Engineer: What surface does this minibinder cover on its target, a DUF2507 domain-containing protein from Bacillales?

Target sequence: MKKNIAAAIEEEIQTETFQVPAFGYELIREVLLNDILGKDSNKILYWAGKQLARKFPLNGDQEVMEFFQSAGWGDLEILKYTKNEMELSLTGEIISRRLDLHPDCHFQLEAGFLAEQFTLQKKFLSESTEEVKRRAKKVTFTIQWDPRDPI

Starting binder, 66 residues: MIKAEGLSIKQKLRHKLSAMREIREAFRRGDYGALEPIARKYGGILDPLQFKFEVKELYERQAEQQ

This is the structural model for those sequences.
């Protein structure tokens, strides 16, 4: 049921929005989830990202970038878009902070979300991978699909 | 067996796509016996846990169809 989404967004802009400390986000994302999921955290979170995308289907590239902002996942930017591949860059204060404070952090939740989100939008099976570039304080996602394999 | 050693990130991603295609094709033809050979072929690329989750997803989608 998607009624008055535009009105709801406009009303939210007119009122104060709740914010929480970045530490609260990190307690859940970097500490608790890794403790609960153990050594398989990255594999499980890739799949969980796909599940999350199915719950939040988005329309077009702009809504995906806005979702990343709203979720506190960072500043997402499309670098390259071809017939079978997309490359995206993820930066921002939260990315710099996670990379500085958590040497083994991964971005598999985000990678899985992107893969499934674009699978749903393009109707081609898509998979993704991330590459952490610590010196540049950024993450690069590569999403690929095969145009011969529609869903 | 496809080995991940020496492959670039993009080469691994292409193999991952191939694995997913083979799994989906096995489902389309109802050839569930092919899943084990696919898991062995791609065991160095697609982690067994990820394979299990993806296969479970396909079984669930199939059960939702009449």
């Amino acid at each position: 049921m998607k009624k008055n989404i535009a009105a709801a967004i406009e009303e939210e802009i007119q009122t104060e929005t709740f914010q929480v400390p970045a530490f609260g986000y990190e307690l859940i994302r970097e500490v608790l989830l890794n403790d609960i999921l153990g050594k398989d955290s990255n594999k499980i979170l890739y799949w969980a990202g796909k599940q999350l995308a199915r719950k939040f289907p988005l329309n077009g590239d702009q809504e995906v970038m806005e979702f990343f902002q709203s979720a506190g996942w960072g500043d997402l930017e499309i670098l390259k878009y071809t017939k079978n591949e997309m490359e995206l860059s993820l930066t921002g204060e939260i990315i710099s902070r996670r990379l500085d404070l958590h040497p083994d952090c991964h971005f598999q939740l985000e990678a899985g979300f992107l893969a499934e989100q674009f699978t749903l939008q393009k109707k081609f099976l898509s998979e993704s991978t991330e590459e952490v570039k610590r010196r540049a304080k950024k993450v690069t996602f590569t999403i690929q699909w095969d145009p011969r394999d529609p869903i | 067996m496809i080995k991940a050693e020496g492959l670039s990130i993009k080469q691994k991603l292409r193999h991952k796509l191939s694995a997913m295609r083979e799994i989906r094709e096995a489902f389309r033809r109802g050839d569930y016996g092919a899943l084990e050979p696919i898991a062995r072929k791609y065991g160095g690329i697609l982690d067994p846990l990820q394979f299990k989750f993806e296969v479970k997803e396909l079984y669930e989608r199939q059960a939702e169809q009449q």

Analyst: Two neighboring patches. The binder's first helix lies along the target strands bearing Glu127 and Gln144, while its third helix covers a helical patch around target Ile44, Trp47 and Lys50. All structures and outcomes here are computed, and none is confirmed by experiment.

Engineer: Each round makes replacements in the parent, the best binder so far. What comes of Leu13 to Val, Arg14 to Tyr and Arg24 to Met?

Analyst: The set is predicted to be deleterious. The parent's Leu13 rests against target Glu127, Ser128, Thr142 and Gln144, Arg14 grazes target Gln144, and Arg24 meets target Leu125. The variant cannot be placed reliably, so lost packing from the shorter valine is only a possibility.

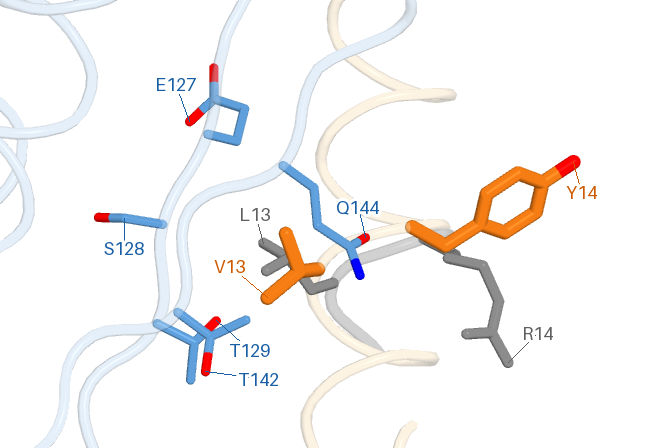
Leu13 to Val and Arg14 to Tyr near target Glu127 and Gln144, with old side chains gray, new ones orange and target residues blue. Each close-up shows one of several predicted models, with close polar atoms joined by dashes; the text counts only contacts that most of the models share.

Engineer: And Ile9 to Lys?

Analyst: That is predicted to be strongly beneficial, and it enters the parent. Isoleucine lies against target Thr129 and Glu131, whereas lysine hydrogen-bonds to the backbone of target Glu130. This polar stretch probably suits a hydrogen-bonding side chain better than a hydrocarbon.

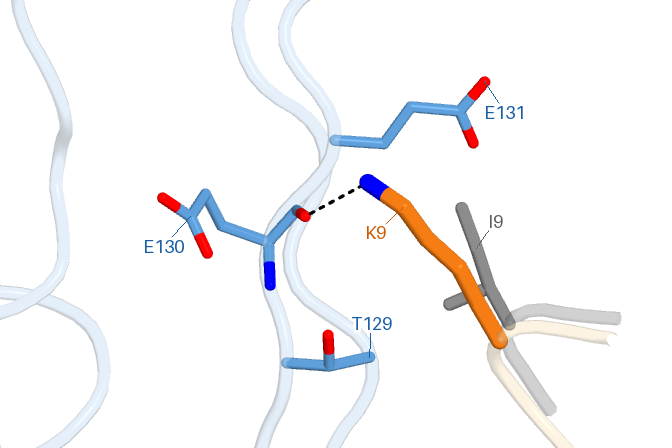
Ile9 to Lys beside target Thr129, Glu130 and Glu131.

Engineer: What about Leu13 to Asp?

Analyst: A strongly deleterious effect is predicted. No dependable arrangement emerges. Aspartate presumably gives up leucine's nonpolar packing on the strands while bringing negative charge near target Glu127.

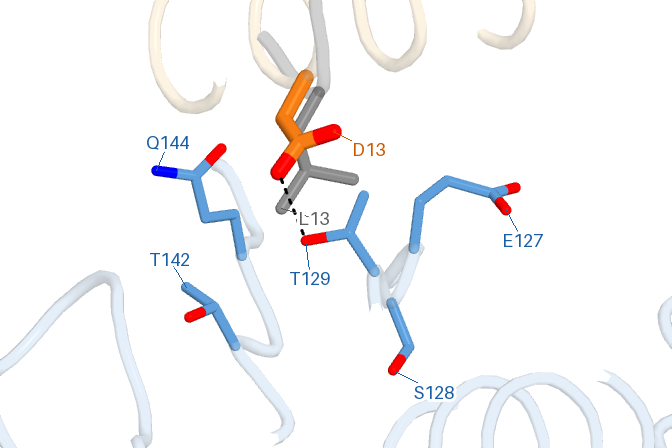
Leu13 to Asp with target Glu127, Thr142 and Gln144.

Engineer: Leu17 to Ala, Arg24 to Phe and Arg61 to Asp?

Analyst: Together they are predicted to be highly deleterious, leaving the binder's position uncertain. In the parent, Leu17 nestles against target Ser126, Glu127, Gln144 and Trp145, Arg24 touches target Leu125, and Arg61 pairs with target Glu116. Lost packing and reversed charge could both contribute.

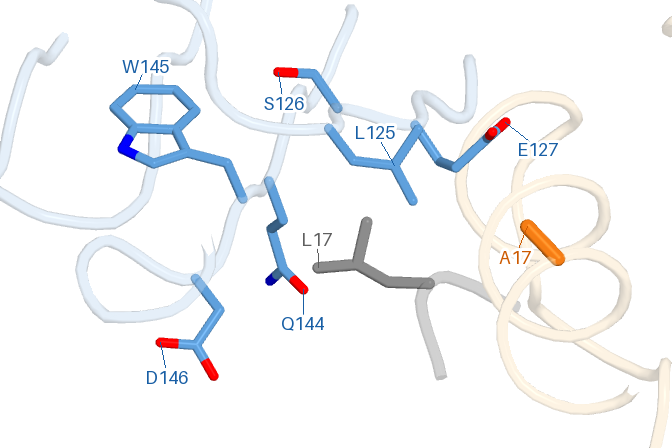
Leu17 to Ala, laid onto the parent's pose, near target Ser126, Gln144 and Trp145.

Engineer: How do Lys9 to Glu, Gln50 to Pro and Gln62 to His fare?

Analyst: This round is predicted to be severely deleterious. The parent's Lys9 bonds to the target backbone, Gln50 brushes target Tyr46, and Gln62 has no lasting partner. Proline may disturb the third helix, but there is no trustworthy model of the complex to show it.

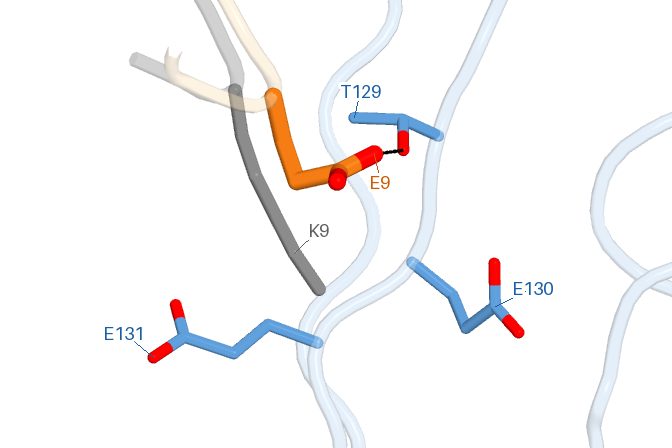
Lys9 to Glu near target Thr129, Glu130 and Glu131.

Engineer: Arg14 to Ser, Leu17 to Asn and Gln50 to Trp?

Analyst: Strongly deleterious, by prediction, and again without a reliable placement. Binder Arg14 and Gln50 only skim the target, so making the well-packed Leu17 polar is the likeliest cause, though it is not isolated.

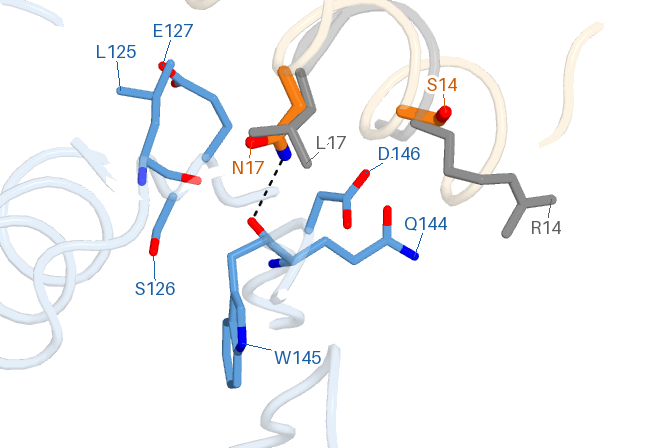
Leu17 to Asn and Arg14 to Ser by target Glu127, Gln144 and Trp145.

Engineer: What of Glu25 to Arg, Phe27 to Ile and Ala63 to Leu?

Analyst: They are predicted to be strongly beneficial, and all three carry forward. None contacts the target steadily, before or after, so their contacts do not explain the gain. Elsewhere, binder Lys10 reaches target Thr142, and binder Glu57 gains packing and a salt bridge with target Lys50 while losing its packing against target Arg54.

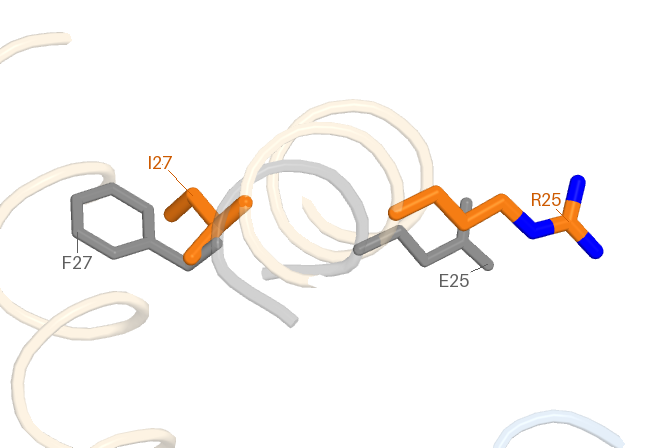
Glu25 to Arg and Phe27 to Ile, with no target residue near enough to draw.

Engineer: Leu17 to Phe, Lys56 to Gly and Leu58 to Gly?

Analyst: The prediction is sharply deleterious. Phenylalanine keeps leucine's partners, but the glycines give up a glancing contact with target Trp47 and packing against target Leu125. Binder Lys10 also loses its salt bridge to target Glu87. Glycines may loosen the helix, or the bulky ring may shift the fit.

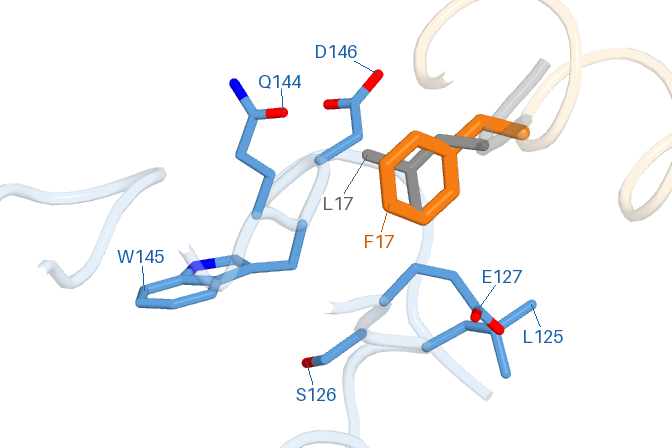
Leu17 to Phe among target Ser126, Glu127, Gln144 and Trp145.

Engineer: Arg28 to Lys alone?

Analyst: It is predicted to be neutral, so the parent stays. Neither side chain holds a target contact here, and the charge is preserved.

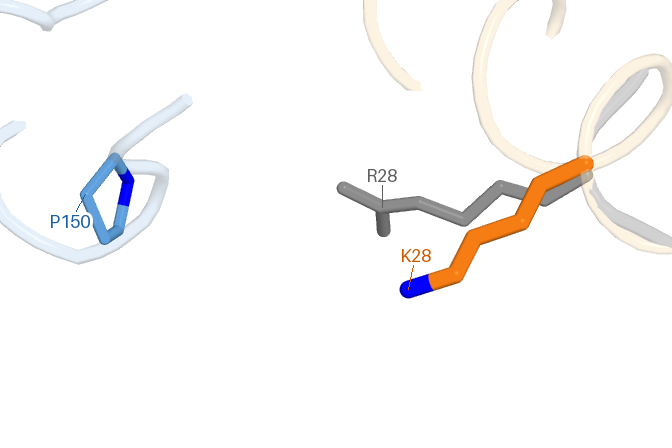
Arg28 to Lys near target Pro150.

Engineer: Arg21 to Val, Arg24 to Pro and Glu57 to Ile?

Analyst: That combination is predicted to be very deleterious. Each replacement removes salt bridges: position 21 with target Asp146, position 24 with target Asp149, and position 57 with target Lys50 and Arg54. Valine and isoleucine still touch the target but cannot pair charges, and proline may also bend the first helix.

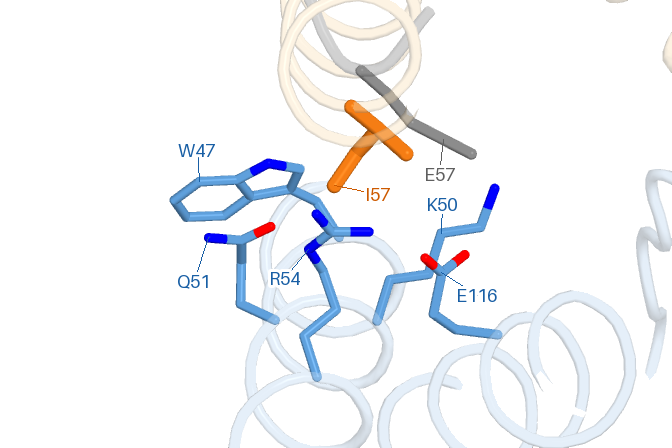
Glu57 to Ile facing target Trp47, Lys50 and Arg54.

Engineer: Lys16 to Thr, Arg24 to Lys and Glu54 to Ala?

Analyst: These are predicted to be beneficial and make the new parent. Binder Thr16 still touches target Glu127, without the salt bridge. Binder Lys24 keeps arginine's links to target Asp149 and the Pro150 backbone. Binder Ala54 trades a salt bridge with target Lys50 for contact with target Trp47, which binder Met20 now meets too. Covering that ring and removing an acid near target Glu127 may account for the gain.

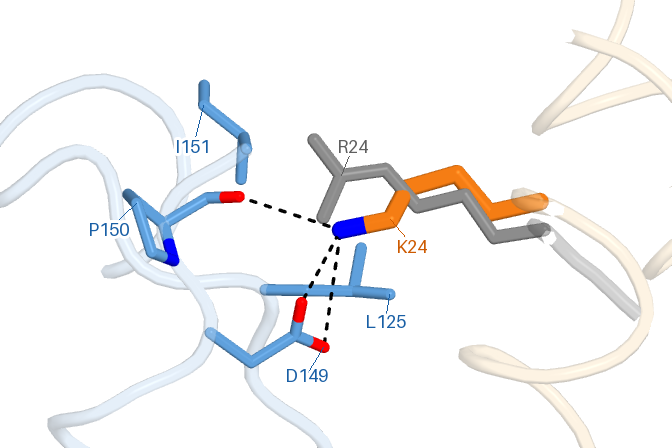
Arg24 to Lys beside target Asp149, Pro150 and Ile151.

Engineer: How about Lys9 to Arg, Leu13 to Tyr and Arg14 to Glu?

Analyst: A large deleterious effect is predicted. Binder Arg9 pairs with target Glu131, and binder Tyr13 hydrogen-bonds to target Ser128 and Thr129, while Glu14 finds no partner. However, binder Lys10 loses its salt bridges to target Glu85 and Glu87, which may outweigh the new bonds.

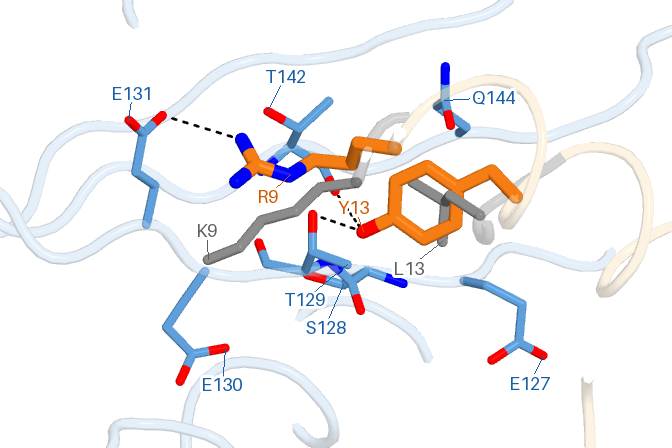
Leu13 to Tyr and Lys9 to Arg along target Ser128, Thr129 and Glu131.

Engineer: Phe53 to Leu?

Analyst: Predicted to be neutral, and not kept. Leucine loses target Ile44 but stays against target Trp47, which binder Glu57 now touches as well. An aromatic ring seems dispensable here.

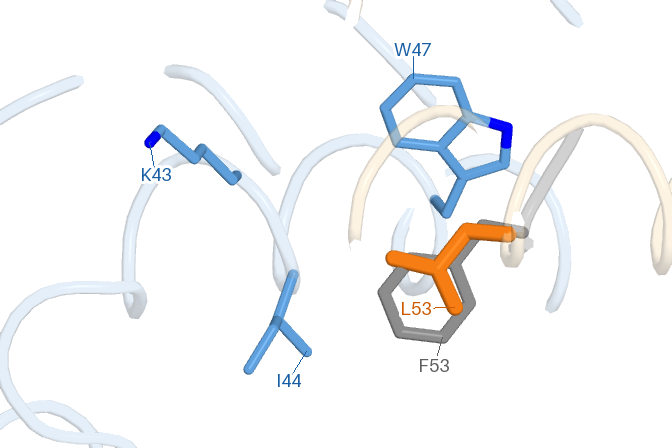
Phe53 to Leu by target Ile44 and Trp47.

Engineer: Gln11 to Glu, Thr16 to Lys and Gln50 to Glu?

Analyst: The round is predicted to be neutral, leaving the parent unchanged. Binder Lys16 regains the salt bridge with target Glu127 and touches target Tyr46 and Trp47. Position 11 remains unengaged, and position 50 stays against target Lys43. The added contacts bring no net advantage.

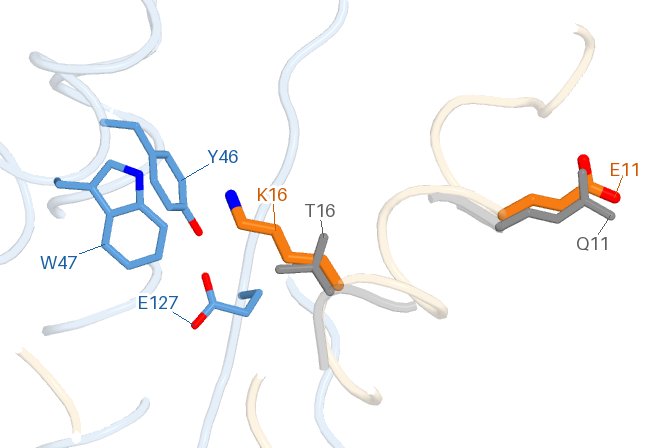
Thr16 to Lys and Gln11 to Glu with target Tyr46, Trp47 and Glu127.

Engineer: And Thr16 to Lys with Lys9 to Glu and Gln50 to Ser?

Analyst: Also predicted to be neutral, with nothing carried forward. Binder Lys16 makes those same contacts, Ser50 meets target Trp47, and Glu9 hydrogen-bonds to target Thr129 instead of Glu130. Position 9 may therefore need polarity more than positive charge, which casts further suspicion on proline in the earlier round containing Glu9.

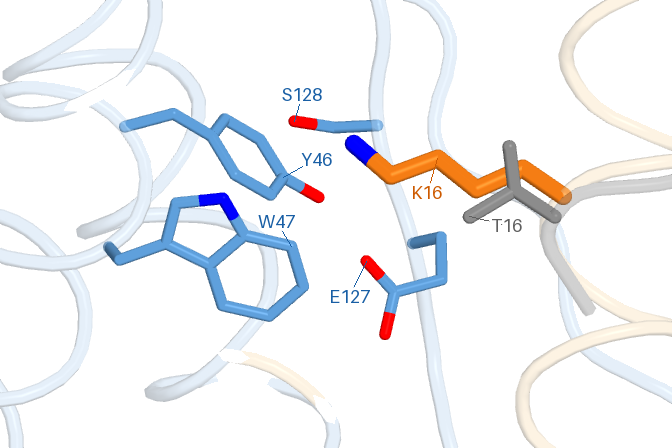
Thr16 to Lys near target Tyr46, Trp47 and Glu127.

Engineer: Asp47 to Gln, Phe53 to Val and Glu64 to Trp?

Analyst: Those are predicted to be strongly deleterious. The salt bridges from binder Asp47 to target Lys43 and from binder Glu64 to target Arg54 disappear, and valine misses target Ile44. Leucine loses that same contact harmlessly, so the missing acids are plausible causes, although valine is also smaller and less suited to helices.

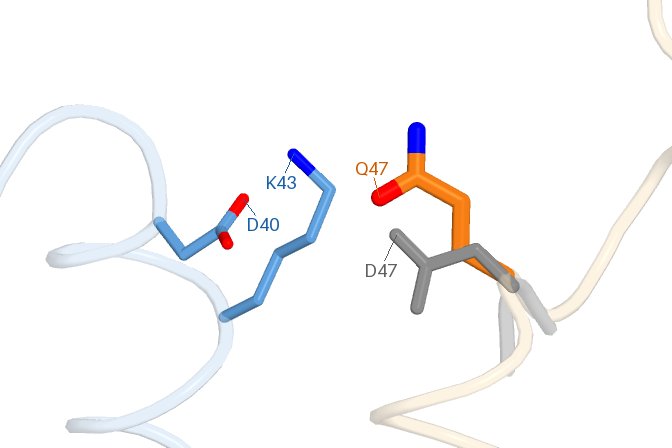
Asp47 to Gln beside target Asp40 and Lys43.

Engineer: What does Glu60 to Thr do?

Analyst: Its predicted effect is neutral, and the parent stands. Glutamate only grazes target Gln51, so little appears lost when threonine falls short of it.

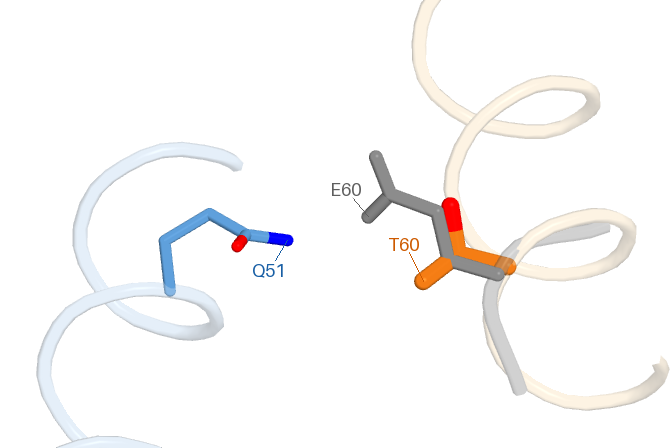
Glu60 to Thr near target Gln51.

Engineer: Leu13 to His, Lys56 to Asp and Glu60 to Gly?

Analyst: They are predicted to be highly deleterious. Histidine hydrogen-bonds to target Gln144 and the backbone of target Glu127 and Ser128, while positions 56 and 60 lose faint contacts with target Gln51. Binder Lys10 and Glu64 lose their bridges to target Glu87 and Arg54, respectively. A shifted fit or a less stable third helix could be responsible.

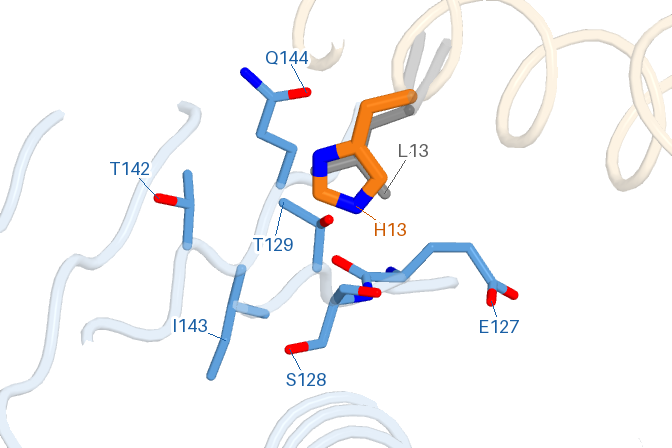
Leu13 to His among target Glu127, Ser128 and Gln144.

Engineer: Which design ranks highest overall?

Analyst: The one carrying Lys9, Thr16, Lys24, Arg25, Ile27, Ala54 and Leu63. It is predicted to be far better than the start, with a confidently modelled interface.

Its sequence: MIKAEGLSKKQKLRHTLSAMREIKRAIRRGDYGALEPIARKYGGILDPLQFKFAVKELYERQLEQQ

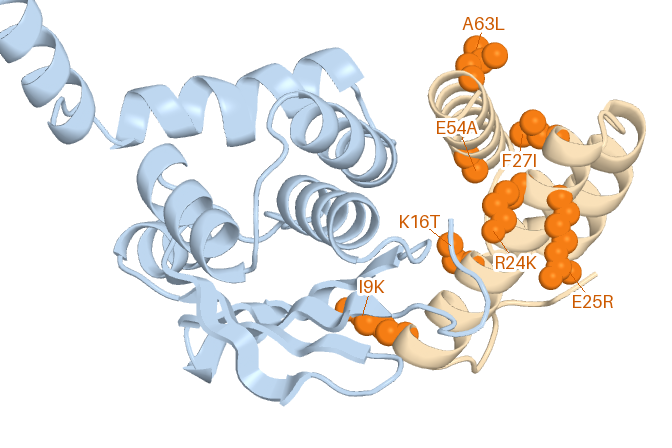
The whole final complex, with the target pale blue, the binder pale orange and side chains that differ from the start as orange spheres.

Engineer: So what does this target want from a binder?

Analyst: Along the target strands, the predictions favor leucine at binder positions 13 and 17, with the clearest evidence at 13, and a polar, hydrogen-bonding side chain at 9. Around target Trp47 they favor nonpolar cover from binder Met20, Ala54 and either phenylalanine or leucine at 53.

Complementary charges surround that packing. Binder Lys10, Arg21 and Lys24 face the target's acidic Glu85, Glu87, Asp146 and Asp149, and binder Arg61 pairs with target Glu116. Binder Asp47, Glu57 and Glu64 meet the target's basic Lys43, Lys50 and Arg54.

The predictions disfavor aspartate at 13. On the weaker evidence of combined replacements, they also disfavor other departures from those two leucines, stripping the surrounding salt bridges, and putting proline or glycine in the helices.